# Side-chain requirements for a nanobody directed at a bacterial PIN-family protein

A glutamate near the end of the target's C-terminal helix is the landmark of this site, offering a negative charge among arginines and exposed leucines. The target is a putative bacterial toxin-antitoxin system toxin component of the PIN family, and the binder is a 118-residue nanobody.

Target sequence: MSADRPKIRAVFDCMVFLQGAARRESPAGACLLLVELEAVELYLSKEIIAEVRDVLTRPRVKQKFPALTEQLVDRFLAVLEKRAVLIPNVPRVFTYERDLKDEPYINLAIAAGASYLVSRDSDILDLRTPSRPDCDRLRNCAPRLQIVDPVAFLVELRRSEQSRY

Starting nanobody: QVQLQESGGGLVQAGGSLRLSCAASGSNIDISLAGWYRQAPGKEREFVAAIFRNGDANYADSVKGRFTISRDNAKNTVYLQMNSLKPEDTAVYYCAVLVYGSDIRSYWGQGTQVTVSS

Computed backbone of the complex, before any changes:
Amino acid sequence: MSADRPKIRAVFDCMVFLQGAARRESPAGACLLLVELEAVELYLSKEIIAEVRDVLTRPRVKQKFPALTEQLVDRFLAVLEKRAVLIPNVPRVFTYERDLKDEPYINLAIAAGASYLVSRDSDILDLRTPSRPDCDRLRNCAPRLQIVDPVAFLVELRRSEQSRY
Amino acid sequence: QVQLQESGGGLVQAGGSLRLSCAASGSNIDISLAGWYRQAPGKEREFVAAIFRNGDANYADSVKGRFTISRDNAKNTVYLQMNSLKPEDTAVYYCAVLVYGSDIRSYWGQGTQVTVSS
């Protein structure tokens, strides 16, 4: 009996979901493929599900990506909710006054014990910068959490494939 | 530009076997993670099996012991051997691959029908 390969534990920000749903071939779309093929264990909260639904159904998003019909968005979210692990109560242990809308993603990553938070948002990515007070506070809450953009996340998969001997 | 061609679907009686193929064509193809998912009428799609570049594989609980995923890197082809088929396996089966290149891209197949009669 062979054991299943461990999944990479991750949280995606809202723009990863939008870009992946709108452009399957994009780096964000490849991140979603990792979830589809169970290489990544994705975490969600009710707060994040609600934000993703809101963003994907905005008139400006529909205008920019006409292929994102309400039916496609509904199916996308249904699959996502089935695949992901829902964390029902996410404590607010990290405050980020500069970017309050991103706190739910950061706090979800902490609560889930995720290894990665995948984002292209500059405010989230700035949390990687040593010597910033917000970076130090995040390290105290989640010392092993890595914040990466989608391309860097995909490179981590490639590196993990090469290191298995 | 990579194109995926799925084949091997069809009608089979319960207890029978089918082998699905997913062939990637194009220039400079280097497949990383590849796999299969399926969607039955009126249901959401579900994971079936995935294979990593090194040959490690993951399976859905519902297919473990009956299905085997494999790959032939020389042919850029991924296979799903499906044994002991049940009516519950009836679905459209989709291939998906992650391809290394100048950047990393995903490709998704159009699907092949598998119908298992009782």

All structures and outcomes here are computed, with each effect inferred by comparing modelled interfaces rather than by measurement. Residues are numbered sequentially along each chain, without an antibody numbering scheme.

In the starting model, CDR1 and CDR3 reach the landmark Glu161 and its helix, CDR2 lies against the target's Arg5 and Ala39, and framework residues help cover its Leu33 and Leu37. Each design is built on and compared with the best so far, called the incumbent. Mutations always refer to the nanobody.

(1) Two CDR2 mutations, phenylalanine 52 to tryptophan and asparagine 54 to serine, are predicted to improve binding. Phe52 packs against the target's Arg5 and Ala39; the larger indole keeps these contacts and extends to Glu161, bridging the two ends of the target chain. Position 54 remains peripheral, grazing Arg5 and Glu161 instead of Arg5 and Arg164. The longer reach of Trp52 is a plausible cause, although this design alone cannot separate the mutations. Both are carried forward.

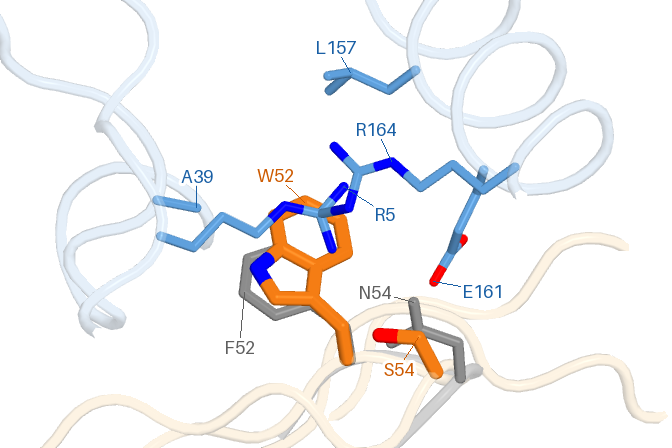
Phenylalanine 52 to tryptophan and asparagine 54 to serine beside target Arg5, Ala39 and Glu161, with old side chains gray, new ones orange and target residues blue. Only one of the repeated predictions is pictured each time, with dashes for its possible hydrogen bonds; the text counts only contacts that most of the models share.

(2) Changing asparagine 58 to arginine in CDR2 leaves predicted affinity essentially unchanged. Arginine preserves the hydrogen bond to the backbone of target Arg5, adds one to the backbone of Glu38 and rests against Lys7. The cost of ordering a long cationic side chain near basic residues may offset these gains. Asn58 stays.

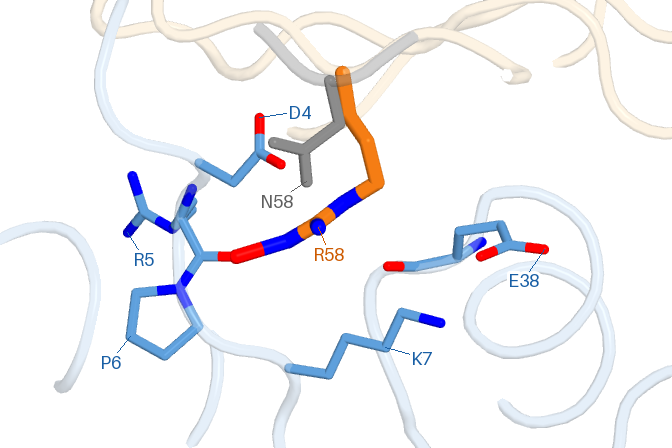
Asparagine 58 to arginine, with target Arg5, Lys7 and Glu38.

(3) With tryptophan 52 to phenylalanine as the sole mutation, the modelled interface deteriorates. Phenylalanine still touches the target's Arg5, Ala39 and Glu161, and the nanobody's Ser54 even gains a hydrogen bond to target Tyr165, so no lost partner explains the decline. The broader indole probably fills this space more completely. This reversion isolates a benefit of Trp52, which is retained.

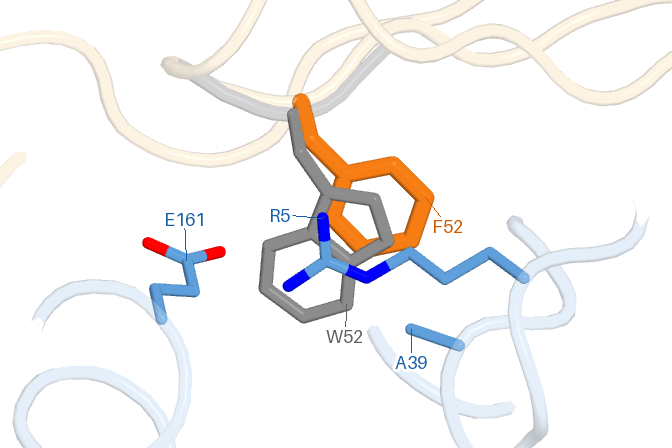
Tryptophan 52 to phenylalanine, with target Arg5, Ala39 and Glu161.

(4) The design combining serine 32 to asparagine, leucine 33 to tyrosine, tryptophan 52 to histidine and leucine 98 to glutamine scores far below the incumbent. The model cannot place it reliably, so its contacts are unknown. In the incumbent, Ser32 hydrogen-bonds to target Glu161, Trp52 spans Arg5 to Glu161, and the two leucines meet the target's Leu37 and Leu154, respectively. Making several packing residues more polar may be too disruptive, but no single mutation can be blamed.

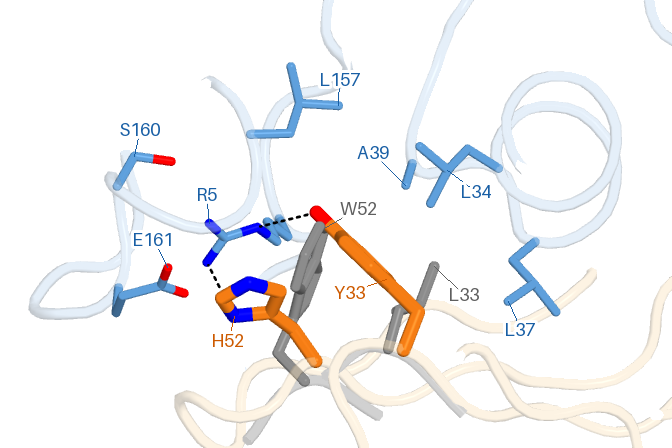
Tryptophan 52 to histidine and leucine 33 to tyrosine, with target Arg5, Leu37, Ala39 and Glu161.

(5) Leucine 33 to glutamine in CDR1, paired with leucine 98 to isoleucine in CDR3, is predicted to impair binding. Position 33 shifts from target Leu37 to Leu34, while position 98 leaves Leu154 for the target's Ala30, Leu33 and Leu34. The nanobody's Arg105 and Tyr107 also settle against target Glu25. Placing an amide on a leucine-rich surface could cost more than the new packing returns. Both leucines are kept.

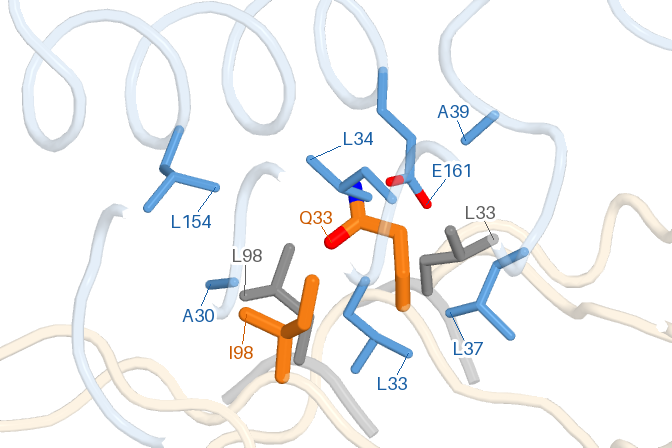
Leucine 98 to isoleucine and leucine 33 to glutamine, with target Ala30, Leu33, Leu34, Leu37 and Leu154.

(6) When tryptophan 52 to asparagine accompanies glycine 101 to glutamine, predicted affinity decreases sharply. Asn52 loses the target's Arg5 and Ala39 and only brushes Glu161, and modest new packing by the nanobody's Leu33 and Asn58 does not compensate. Position 101 in CDR3 has no persistent target contact in either form. Loss of the indole is the likelier cause, consistent with design 3, though replacing glycine could also strain the loop.

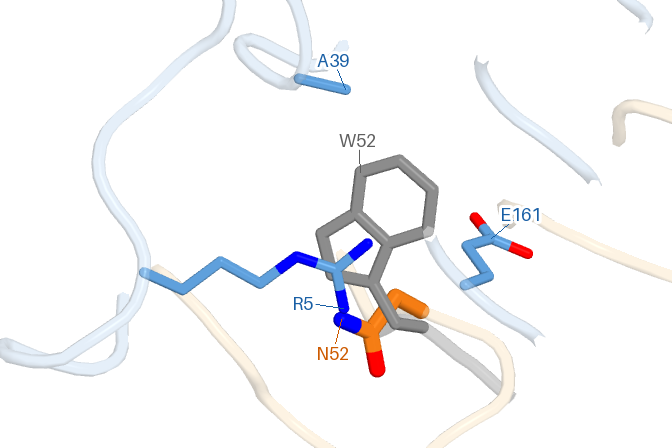
Tryptophan 52 to asparagine, with target Arg5, Ala39 and Glu161.

(7) Serine 54 to arginine with aspartate 56 to asparagine scores level with the incumbent. Arg54 engages the target's tail, hydrogen-bonding to the Gln162 backbone and, through its own backbone, to Tyr165, against which it also packs. Asn56 likewise rests on Tyr165 but gives up the salt bridges that Asp56 makes with target Arg5 and Arg164. The gains and losses may cancel, and neither mutation is adopted.

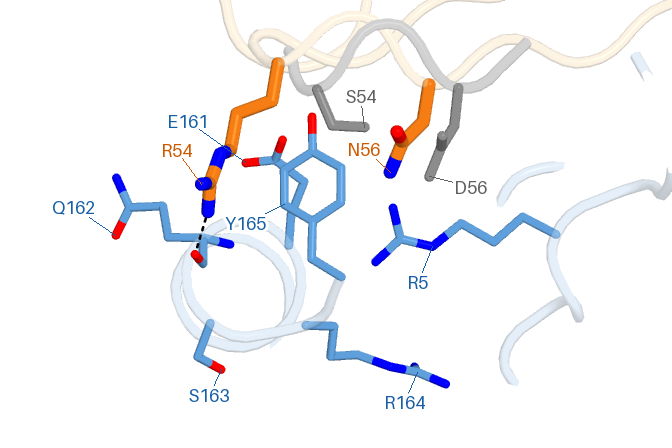
Serine 54 to arginine and aspartate 56 to asparagine, with target Arg5, Gln162, Arg164 and Tyr165.

(8) On mutation of arginine 53 to serine in CDR2, predicted affinity increases. The backbone at this position already hydrogen-bonds to target Glu161, and the serine hydroxyl now bonds to it as well. The change also removes a positive charge that lies near target Arg158 in the starting model. A short neutral donor thus appears better suited to a glutamate with a basic neighbour. This design becomes the incumbent.

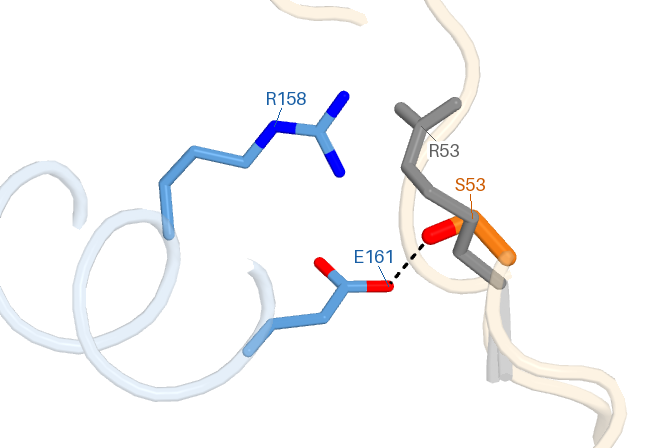
Arginine 53 to serine, with target Arg158 and Glu161.

(9) Tyrosine 107 to methionine in CDR3 has no appreciable effect on predicted binding. The tyrosine only skims target Glu25, and methionine finds no regular partner, while the nanobody's Leu98 gains packing against target Leu154. Position 107 seems to contribute little, and Tyr107 remains.

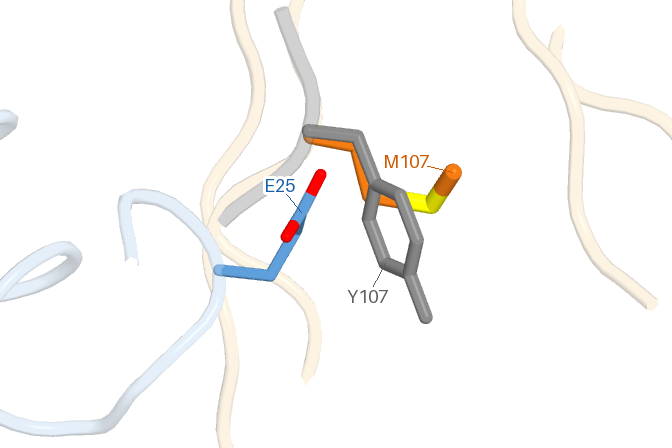
Tyrosine 107 to methionine, with target Glu25.

(10) With alanine 34 to phenylalanine, asparagine 58 to tyrosine, valine 97 to tyrosine and isoleucine 104 to tryptophan, the nanobody is predicted to bind worse. Trp104 extends its coverage from target Leu154 to Val155 and Arg158, and Tyr58 moves from Asp4 and Arg5 to Leu37, Glu38 and Ala39. The new rings at 34 and 97 remain marginal to the interface. Meanwhile, the nanobody's Ser32 and Ser53 lose their hydrogen bonds to target Glu161, and its Arg45 and Asp56 approach like charges. The combined bulk may displace the binder, and the set is discarded.

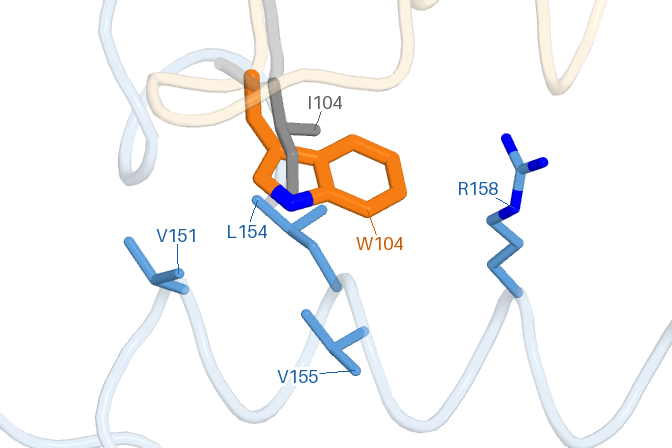
Isoleucine 104 to tryptophan, with target Leu154, Val155 and Arg158.

(11) The modelled interface deteriorates with serine 32 to arginine and alanine 57 to methionine. Ser32, in CDR1, rests on target Arg158 and hydrogen-bonds to Glu161. Arginine forms a salt bridge with Glu161 but brings its charge close to Arg158, while position 57 stays at the fringe near target Asp4. Repulsion may outweigh the ion pair, echoing design 8. The incumbent stands.

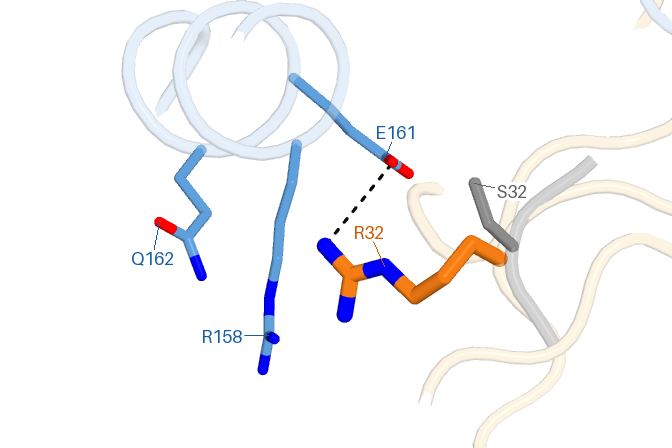
Serine 32 to arginine, with target Arg158 and Glu161.

(12) Leucine 33 to phenylalanine together with glycine 35 to arginine is predicted to impair binding severely. No dependable complex emerges. In the incumbent, both CDR1 positions face target Leu37, the leucine in firm contact and the glycine only just within reach. A rigid ring and a long charged side chain may not fit there, although their separate effects are unknown.

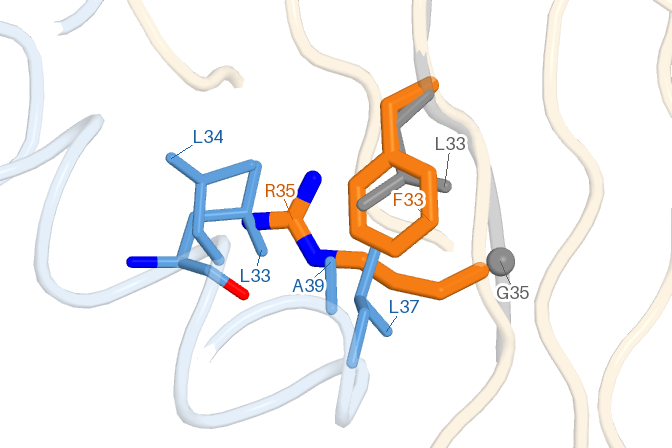
Leucine 33 to phenylalanine and glycine 35 to arginine, laid onto the earlier design's pose beside target Leu33, Leu34 and Leu37.

(13) A design carrying leucine 33 to tryptophan, asparagine 58 to aspartate, isoleucine 104 to valine and serine 106 to arginine is predicted to bind much worse. Its placement is too uncertain for contacts to be assigned. The original residues at 33, 58 and 104 meet the target's Leu37, Asp4 and Arg5, and Leu154, in that order. Ser106 hydrogen-bonds to the backbone of target Arg24 and sits against its Ala30 and Leu33. Crowding at 33 or 106, or an aspartate beside target Asp4, could each contribute.

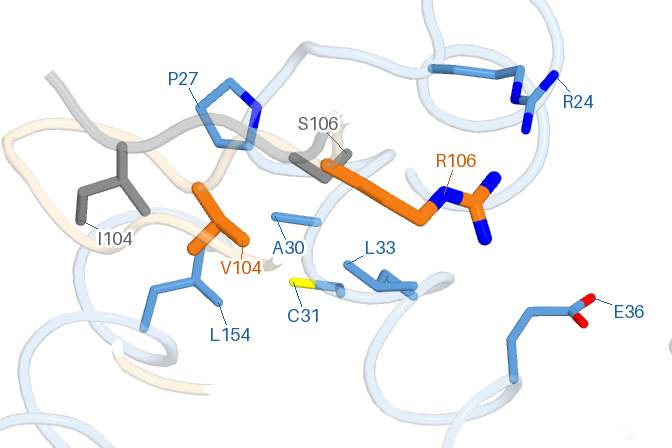
Isoleucine 104 to valine and serine 106 to arginine, laid onto the earlier design's pose beside target Arg24, Ala30, Leu33 and Leu154.

(14) The combination of aspartate 30 to glutamate, serine 32 to leucine, aspartate 56 to serine and tyrosine 100 to phenylalanine scores above the incumbent. Glu30 keeps the salt bridge to target Arg158 and adds packing against it. Leu32 exchanges a hydrogen bond for packing across the target's Leu157, Arg158 and Glu161. Phe100 gives up a hydrogen bond to the target's Leu154 backbone but covers Val155 as well as Leu154 and Arg158, and Trp52 now reaches target Ile8. Ser56 forfeits the salt bridges to Arg5 and Arg164, and Ser53 loses its bonds to Glu161. Better nonpolar coverage of the helix plausibly outweighs these losses, though no mutation is tested alone. All four are carried forward.

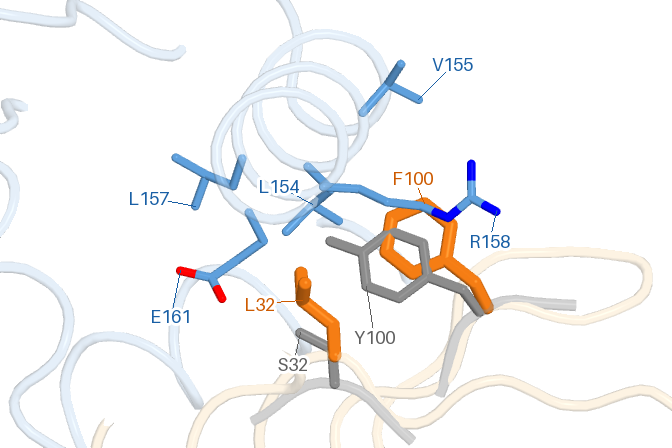
Tyrosine 100 to phenylalanine and serine 32 to leucine, with target Leu154, Val155, Leu157, Arg158 and Glu161.

(15) Serine 54 to aspartate is predicted to impair binding. In the incumbent, Ser54 hydrogen-bonds to target Glu161 through both backbone and hydroxyl and rests on Tyr165. Aspartate gains salt bridges to the target's Arg5 and Arg164 but replaces the hydroxyl with a like charge beside Glu161. In CDR3, Leu98 also loses contact with target Ala30, and Ser106 its backbone bond with Glu25. Repulsion and a shifted fit probably account for the decline, and Ser54 is retained.

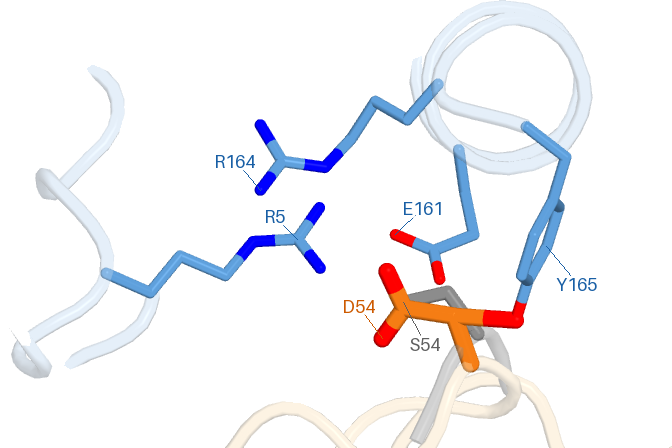
Serine 54 to aspartate, with target Arg5, Glu161, Arg164 and Tyr165.

(16) After glutamate 30 to tyrosine, leucine 32 to phenylalanine, serine 53 to threonine and phenylalanine 100 to asparagine, predicted affinity decreases substantially. Tyr30 loses the salt bridge to target Arg158, and Phe32 fails to hold any contact. Asn100 hydrogen-bonds to Arg158 but leaves the target's Leu154 and Val155, while Thr53, like serine, only grazes Glu161. The collective loss of grip on the helix is the likely explanation.

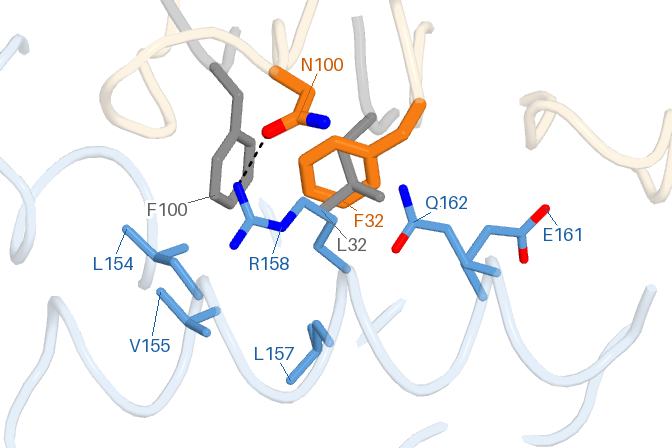
Leucine 32 to phenylalanine and phenylalanine 100 to asparagine, with target Leu154, Val155, Leu157, Arg158 and Glu161.

Design 14 is the best overall, with a confidently modelled interface and far better predicted binding than the starting nanobody. It carries Glu30, Leu32, Trp52, Ser53, Ser54, Ser56 and Phe100.

Final nanobody: QVQLQESGGGLVQAGGSLRLSCAASGSNIEILLAGWYRQAPGKEREFVAAIWSSGSANYADSVKGRFTISRDNAKNTVYLQMNSLKPEDTAVYYCAVLVFGSDIRSYWGQGTQVTVSS

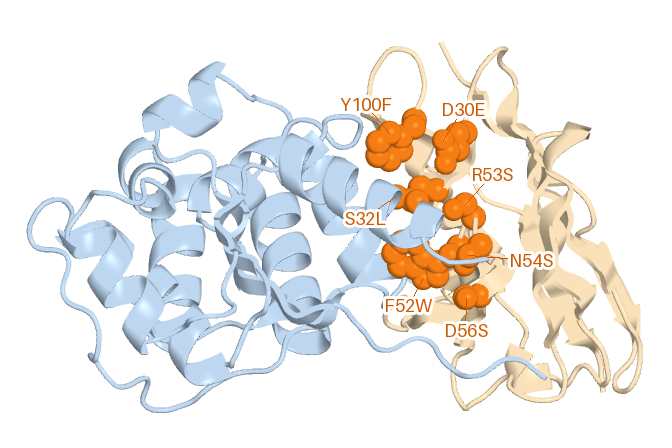
The whole final complex, with the target pale blue, the nanobody pale orange and side chains that differ from the start shown as orange spheres.

The predictions favor a binder that covers the target's C-terminal helix, from Leu154 to Glu161, with nonpolar side chains, here Leu32, Phe100 and Ile104, and pairs an acid at position 30 with target Arg158. Single mutations give the firmest support to tryptophan at 52, spanning the target's Arg5, Ala39 and Glu161, and to small neutral serines at 53 and 54.

On the target's Ala30, Leu33, Leu34 and Leu37, the favored design keeps its own Leu33, Leu98, compact Gly35 and Ser106, and framework Phe47 and Trp108. Every design replacing the nanobody's Leu33 is predicted to bind worse, though always alongside other mutations. The predictions argue against shrinking position 52, crowding this leucine patch, or placing arginine near target Arg158 or aspartate beside Glu161. New salt bridges appear to be a poor trade when they bring like charges together.